Engineer: The target is a Rap1a/Tai family immunity protein from Massilia: MNNLAALVALMLPLLSHAAPVPQLAGDELVLKYFGDPLTREGMPKGRAFVDRETARAYMDGIIDLTEGRSWCDPRNAPTHEIHTDVVHAIATLSAERRKSNAAVLVEQALVVRYPCKITKGNR

The starting design is a 66-residue minibinder: MEKRLRYEVSIAHSDKERLESFADFVIRYGIRRYKEKGLDNIEVKKEIYFNEKTGEYEAFIRFYVD

A model of the two together, with the target as the first chain:
């Protein structure tokens, strides 16, 4: 009883997902990377630095998971260019699409920008 | 009533076209954010140069807002 009840209790919160930790949206990633113009003048420079480094680390985690699986970097591009390319791709999406999970959008941008194969038959 | 520098950002990229597209997005984003707060007197300065030491284009974007 206690072991089965404990397993069911542990699974119930996962199945409901009513109030899990909020996921980062693409808009929030872009905002962290560039900063918010409205708060920049009053925001300590250290916070702006932390936000941008947080955005970079977030993308690096996804890069580390997915490189060589869904996308490839045959040119060994500098990491900051990969970050800039990804954030730019997300920022140019429609407002509705930018509300999606940032991790999904980051990988989608990587797949488009850095495909593993570019061969198109007789091209 | 003079505009003051309220926001600046810099970006770098080896591809000039991508850098310029990114800079244009930042400009549109910043202008929209200020107008949402009723700050309509906005001047934006964008400077782009090539850094021969890094082989990259660099853009500096400055917002002067009343």
């Amino acid at each position: 009883m206690n072991n089965l009840a404990a397993l069911v209790a542990l699974m119930l919160p996962l199945l409901s997902h009513a109030a899990p930790v909020p996921q980062l949206a693409g808009d929030e990633l872009v905002l962290k990377y560039f900063g918010d113009p409205l708060t920049r003048e009053g925001m300590p420079k250290g916070r702006a630095f932390v936000d941008r480094e947080t955005a970079r680390a977030y993308m690096d985690g996804i890069i580390d998971l997915t490189e060589g699986r869904s996308w490839c970097d045959p040119r060994n591009a500098p990491t900051h260019e990969i970050h800039t390319d990804v954030v730019h791709a997300i920022a140019t999406l429609s407002a509705e699409r930018r509300k999606s999970n940032a991790a999904v959008l980051v990988e989608q941008a990587l797949v488009v920008r850095y495909p593993c194969k570019i061969t198109k038959g007789n091209r | 009533m003079e505009k003051r520098l309220r926001y600046e950002v810099s970006i770098a990229h080896s591809d000039k076209e991508r850098l310029e597209s990114f800079a244009d997005f930042v400009i549109r984003y910043g202008i929209r954010r200020y107008k949402e707060k009723g700050l309509d007197n906005i001047e934006v300065k964008k400077e782009i140069y090539f850094n021969e030491k890094t082989g990259e284009y660099e853009a500096f974007i400055r917002f002067y807002v009343d």

What is the site like?

Analyst: The target's helices present hydrophobic V30, L31 and F34, along with polar H80, E81, T84, D85 and H88. Its loops contribute G35, D36, P37, L38 and E41. The starting binder has no reliable placement on it. All structures and binding outcomes here are computed predictions, not measurements.

Engineer: What about binder changes Y7K and I11E in the first strand, with Y29V in the helix?

Analyst: The mutant ranks about the same, so the start remains the current lead. Adding two charges and shrinking an aromatic side chain leaves the placement unresolved.

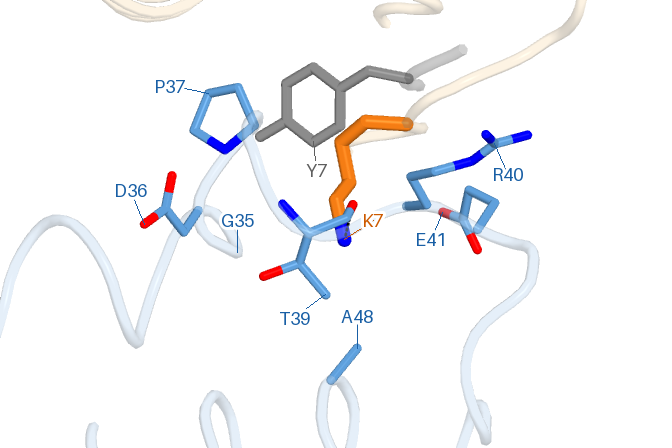
Y7K near target G35, D36, P37 and E41, with the old side chain gray, the new one orange and target residues blue. The close-ups each come from a single predicted structure, whose polar contacts are dashed; the text counts only contacts that most of the models share.

Engineer: And Y7F alone?

Analyst: The ranking is essentially unchanged, and the change is dropped. With or without the hydroxyl, there are no dependable contacts to interpret.

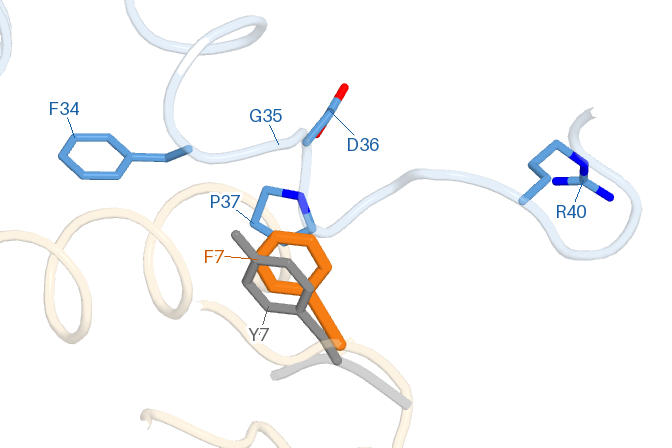
Y7F beside target F34, G35, D36, P37 and R40.

Engineer: What does Y29W do in the helix?

Analyst: The modelled interface improves, making this the current lead. The binder now has a defined position, with W29 against target L31, F34 and P37. The larger ring plausibly covers this hydrophobic patch better than tyrosine.

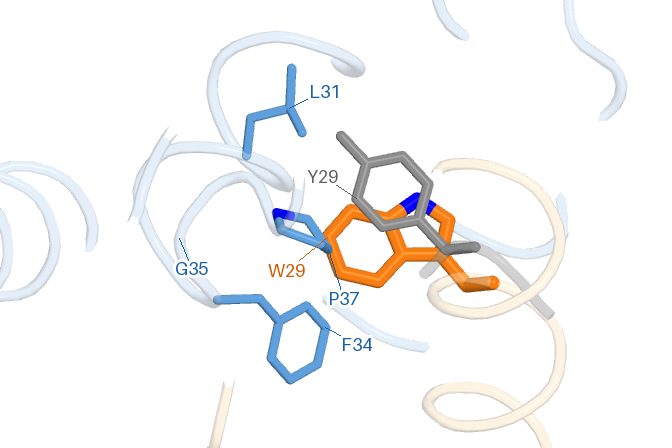
Y29W with target L31, F34 and P37.

Engineer: How about R6I in the first strand?

Analyst: It is predicted to be damaging and is discarded. Binder R6 forms a salt bridge with target E41. Isoleucine cannot, and the placement becomes uncertain, suggesting that the charge pair helps position the strand.

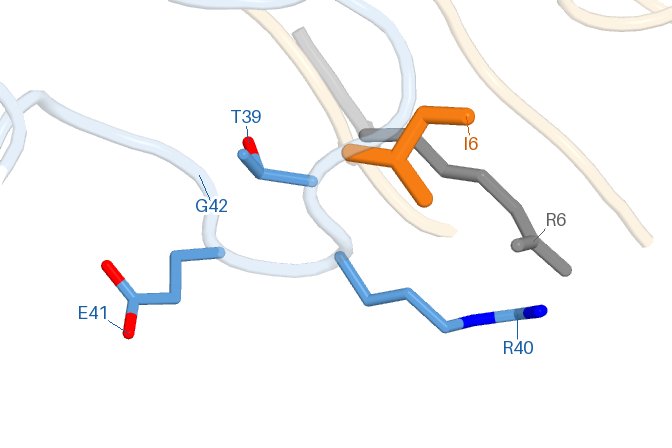
R6I near target T39, R40 and E41.

Engineer: And E56I in the third strand?

Analyst: It is predicted to be tolerated, without displacing the current lead. Binder E56 hydrogen-bonds to target H80 but lies near the similarly charged target E81. Isoleucine only grazes H80, so losing the bond may offset relieving the repulsion.

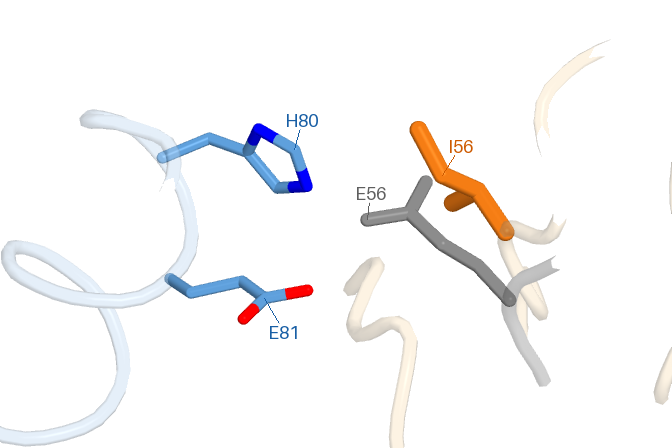
E56I beside target H80 and E81.

Engineer: What happens with R33L in the helix?

Analyst: The mutant is expected to be a weaker binder, so R33 stays. Leucine preserves the packing against target P37 and L38 but loses the salt bridge to target D36, which points to a role for the charge.

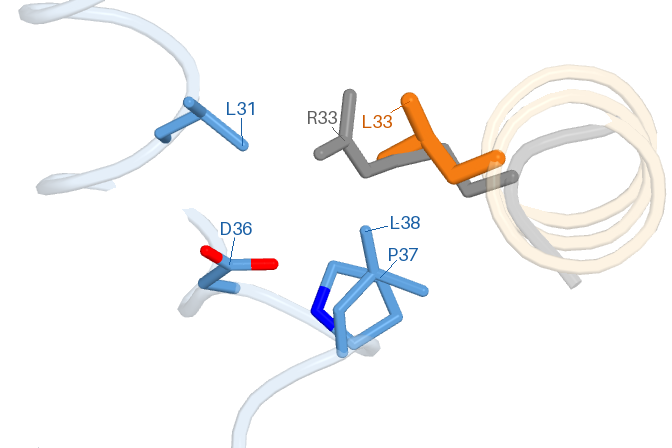
R33L with target D36, P37 and L38.

Engineer: Suppose helix changes F25M and G30W come with E56H?

Analyst: Together they rank worse and are dropped. Binder M25 keeps target A91 and T92 but loses H88, while H56 gives up the hydrogen bond to target H80. Where glycine only brushed target P37, W30 lies across F34 through P37. Binder W29 trades target P37 for R98, and binder R4 loses its salt bridge to target E41. The added bulk may displace W29, but no single change can be blamed.

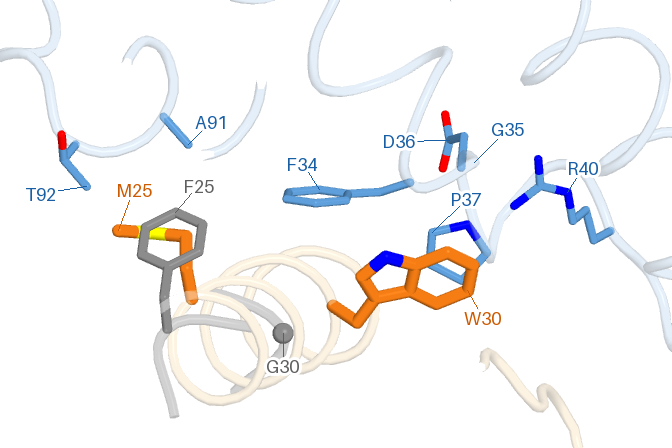
F25M and G30W with target F34, P37, A91 and T92.

Engineer: What about the binder's helix change Y34S?

Analyst: The modelled interface deteriorates sharply, so tyrosine stays. It rests against target P37 and L38 and hydrogen-bonds to the P37 backbone. Serine is probably too short for either job, and the mutant has no settled placement.

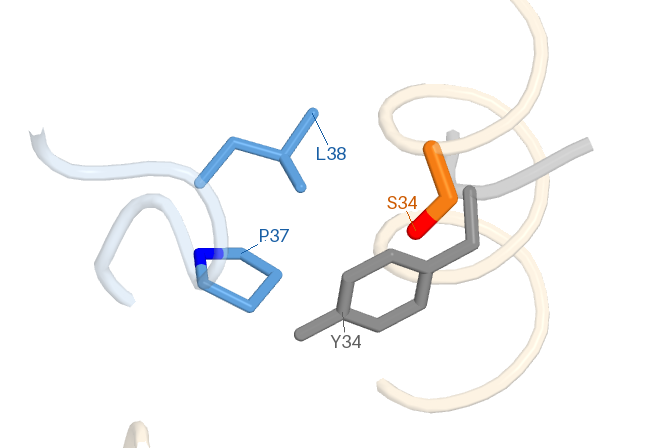
Y34S beside target P37 and L38.

Engineer: And H13Y in the first strand?

Analyst: It is computed to be highly favorable and joins W29 in the current lead. Histidine contacts target E81 and hydrogen-bonds to D85. Tyrosine keeps both interactions and adds packing against target T84 and D85, so a longer polar ring seems to suit this surface. Binder R6 also gains a backbone-to-backbone hydrogen bond with target E41, and binder I11 meets target F34.

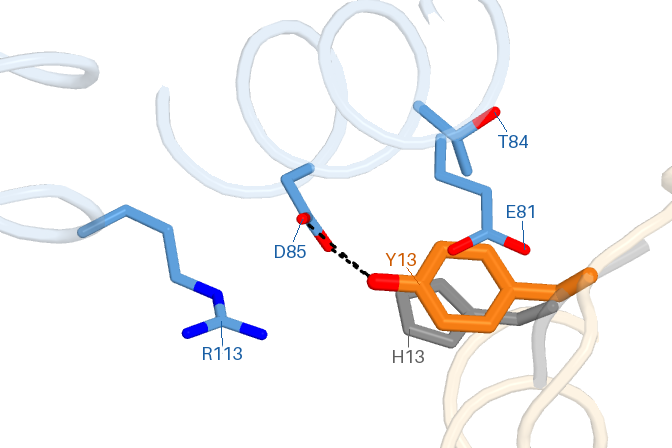
H13Y with target E81, T84, D85 and R113.

Engineer: How does E56L fare?

Analyst: It ranks about level with the current lead and is not kept. Leucine replaces the hydrogen bond to target H80 with packing and removes the charge near target E81, apparently an even trade.

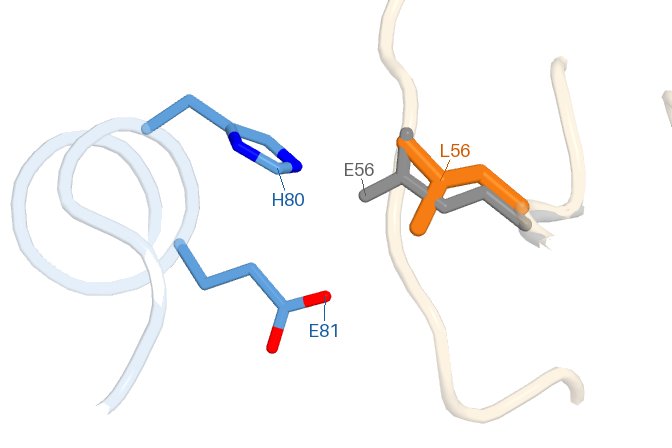
E56L beside target H80 and E81.

Engineer: What about R4M and L5F in the first strand, plus E56K?

Analyst: This mutant is expected to be a much weaker binder and is discarded. It has no reliable placement. Beforehand, binder R4 forms a salt bridge with target E41, which L5 only skims. Losing that bridge may matter, and lysine might in principle complement target E81, but the three effects cannot be separated.

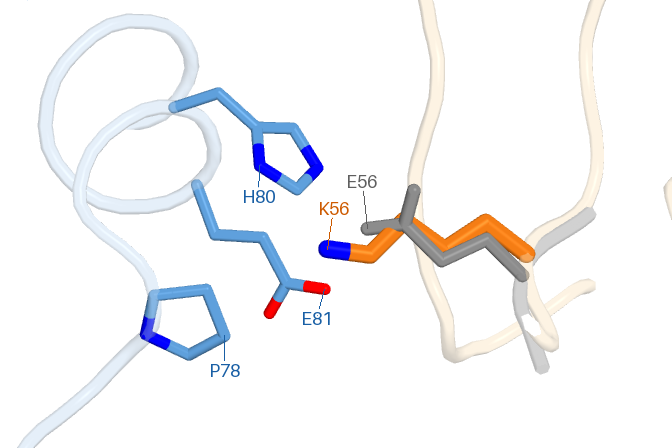
E56K near target P78, H80 and E81.

Engineer: What does Y7F do on the current lead?

Analyst: It ranks far worse, so the lead stands. Binder Y7 hydrogen-bonds to the backbone of target F34 and lies against G35, P37 and R40. Phenylalanine contacts target G35, D36 and P37 without that bond. Binder R4 loses packing and R6 its backbone bond with target E41, while binder F22 loses target D85. In this setting, the hydroxyl may help align the strand.

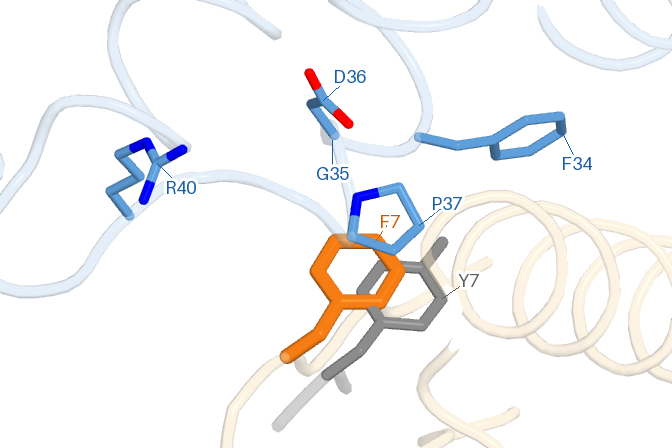
Y7F with target F34, G35, D36, P37 and R40.

Engineer: And Y7F together with I11V in the same strand and F22L in the helix?

Analyst: The combination is predicted to be advantageous, and all three enter the current lead. F7 contacts the same loop residues as before, and the same two interactions with target E41 disappear. Binder V11 leaves target F34 and grazes T84, while L22 keeps target T84 and H88 but not D85. New hydrogen bonds link binder Y13 to target R113 and binder R18 to target H88. Since Y7F alone is unfavorable, one or both smaller side chains probably compensate, perhaps by letting the binder settle differently.

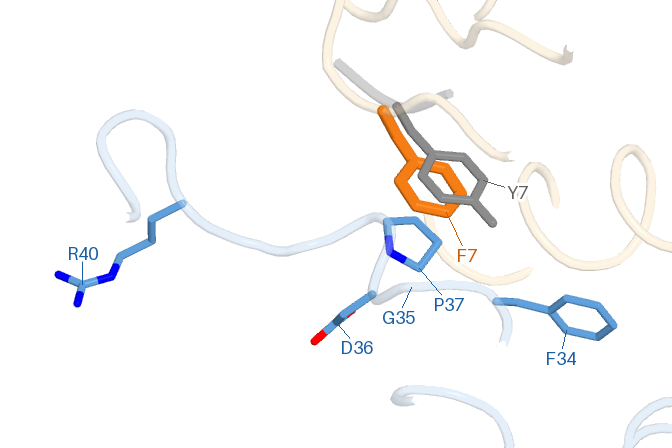
Y7F near target F34, G35, D36, P37 and R40.

Engineer: How about binder changes R4D, F7M and Y34H?

Analyst: They are computed to be unfavorable together and are dropped. D4 loses the salt bridge to target E41, whose charge it now shares. H34 still touches target P37 but loses the backbone bond and L38, while M7 preserves the loop contacts. Binder W29 loses target P37, and binder R33 gains target L31. The losses at binder positions 4 and 34 are plausible causes, though neither is isolated.

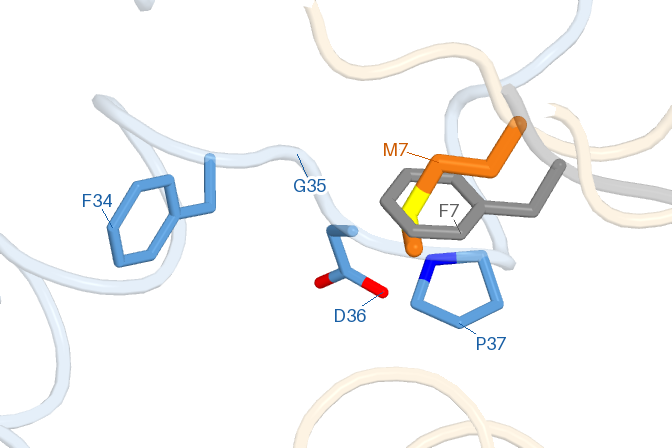
F7M beside target F34, G35, D36 and P37.

Engineer: What follows from R18G in the helix?

Analyst: The modelled interface deteriorates, so R18 stays. Arginine forms a salt bridge with target D85 and a hydrogen bond with H88, apparently outweighing its proximity to the positive target R113. Glycine makes no lasting contact and may loosen the helix. Binder Y13 also loses its bond to R113, although binder R33 gains target L31.

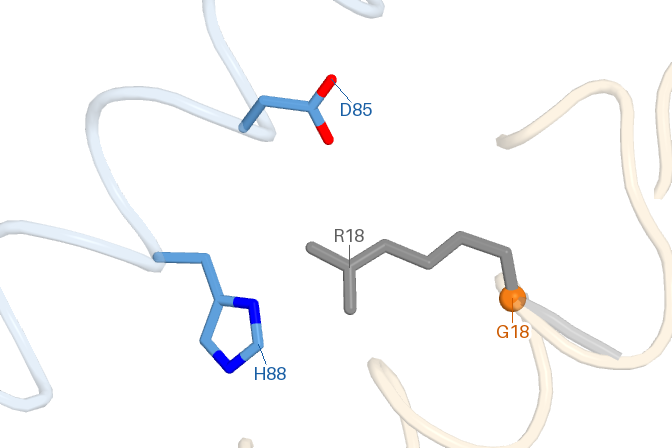
R18G with target D85 and H88.

Engineer: And A12S in the first strand?

Analyst: It is predicted to be tolerated but is not kept. Both side chains only brush target H80, so the hydroxyl seems to add little.

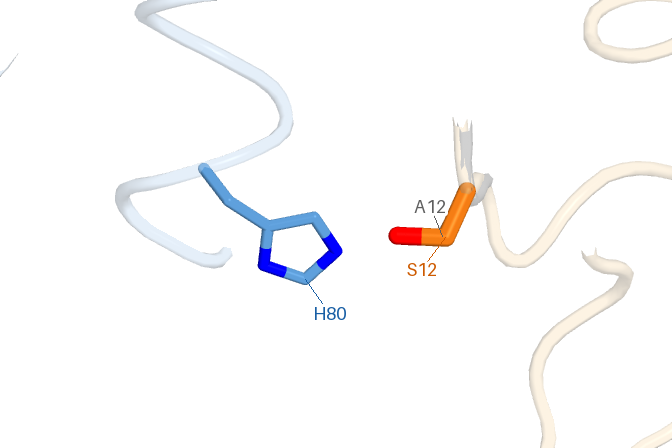
A12S beside target H80.

Engineer: Which design comes out best?

Analyst: The one carrying Y7F, I11V, H13Y, F22L and Y29W ranks far better than the start, with a confidently predicted interface: MEKRLRFEVSVAYSDKERLESLADFVIRWGIRRYKEKGLDNIEVKKEIYFNEKTGEYEAFIRFYVD

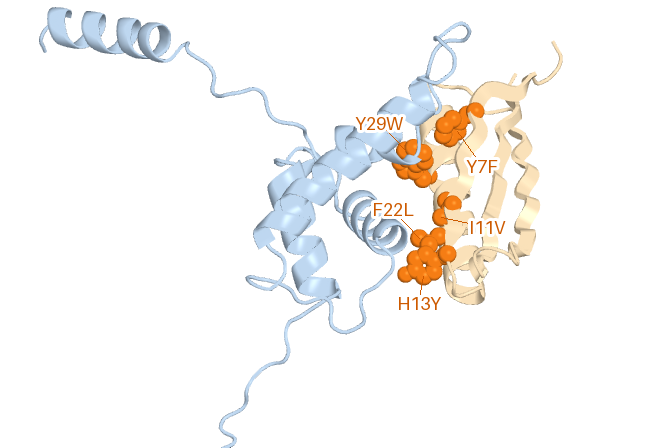
The whole final complex, with the target pale blue, the binder pale orange and side chains that differ from the start as orange spheres.

Engineer: So what does this target want from a binder?

Analyst: The predictions favor large aromatics at three binder positions: tryptophan at 29 on target V30, L31, F34 and P37, tyrosine at 34 on target P37 and L38, and tyrosine at 13 on target E81 and D85. They also favor arginines facing the target's acids, with binder R6 and probably R4 at E41, R33 at D36, and R18 at D85.

Smaller hydrophobic residues at binder positions 11 and 22 are favored in combination with F7; without them, tyrosine is preferred at 7 once the interface is established. Binder position 56 tolerates leucine or isoleucine, and 12 tolerates serine. The predictions argue against removing the salt bridges or shortening binder Y34 and, less certainly, against adding bulk at binder position 30.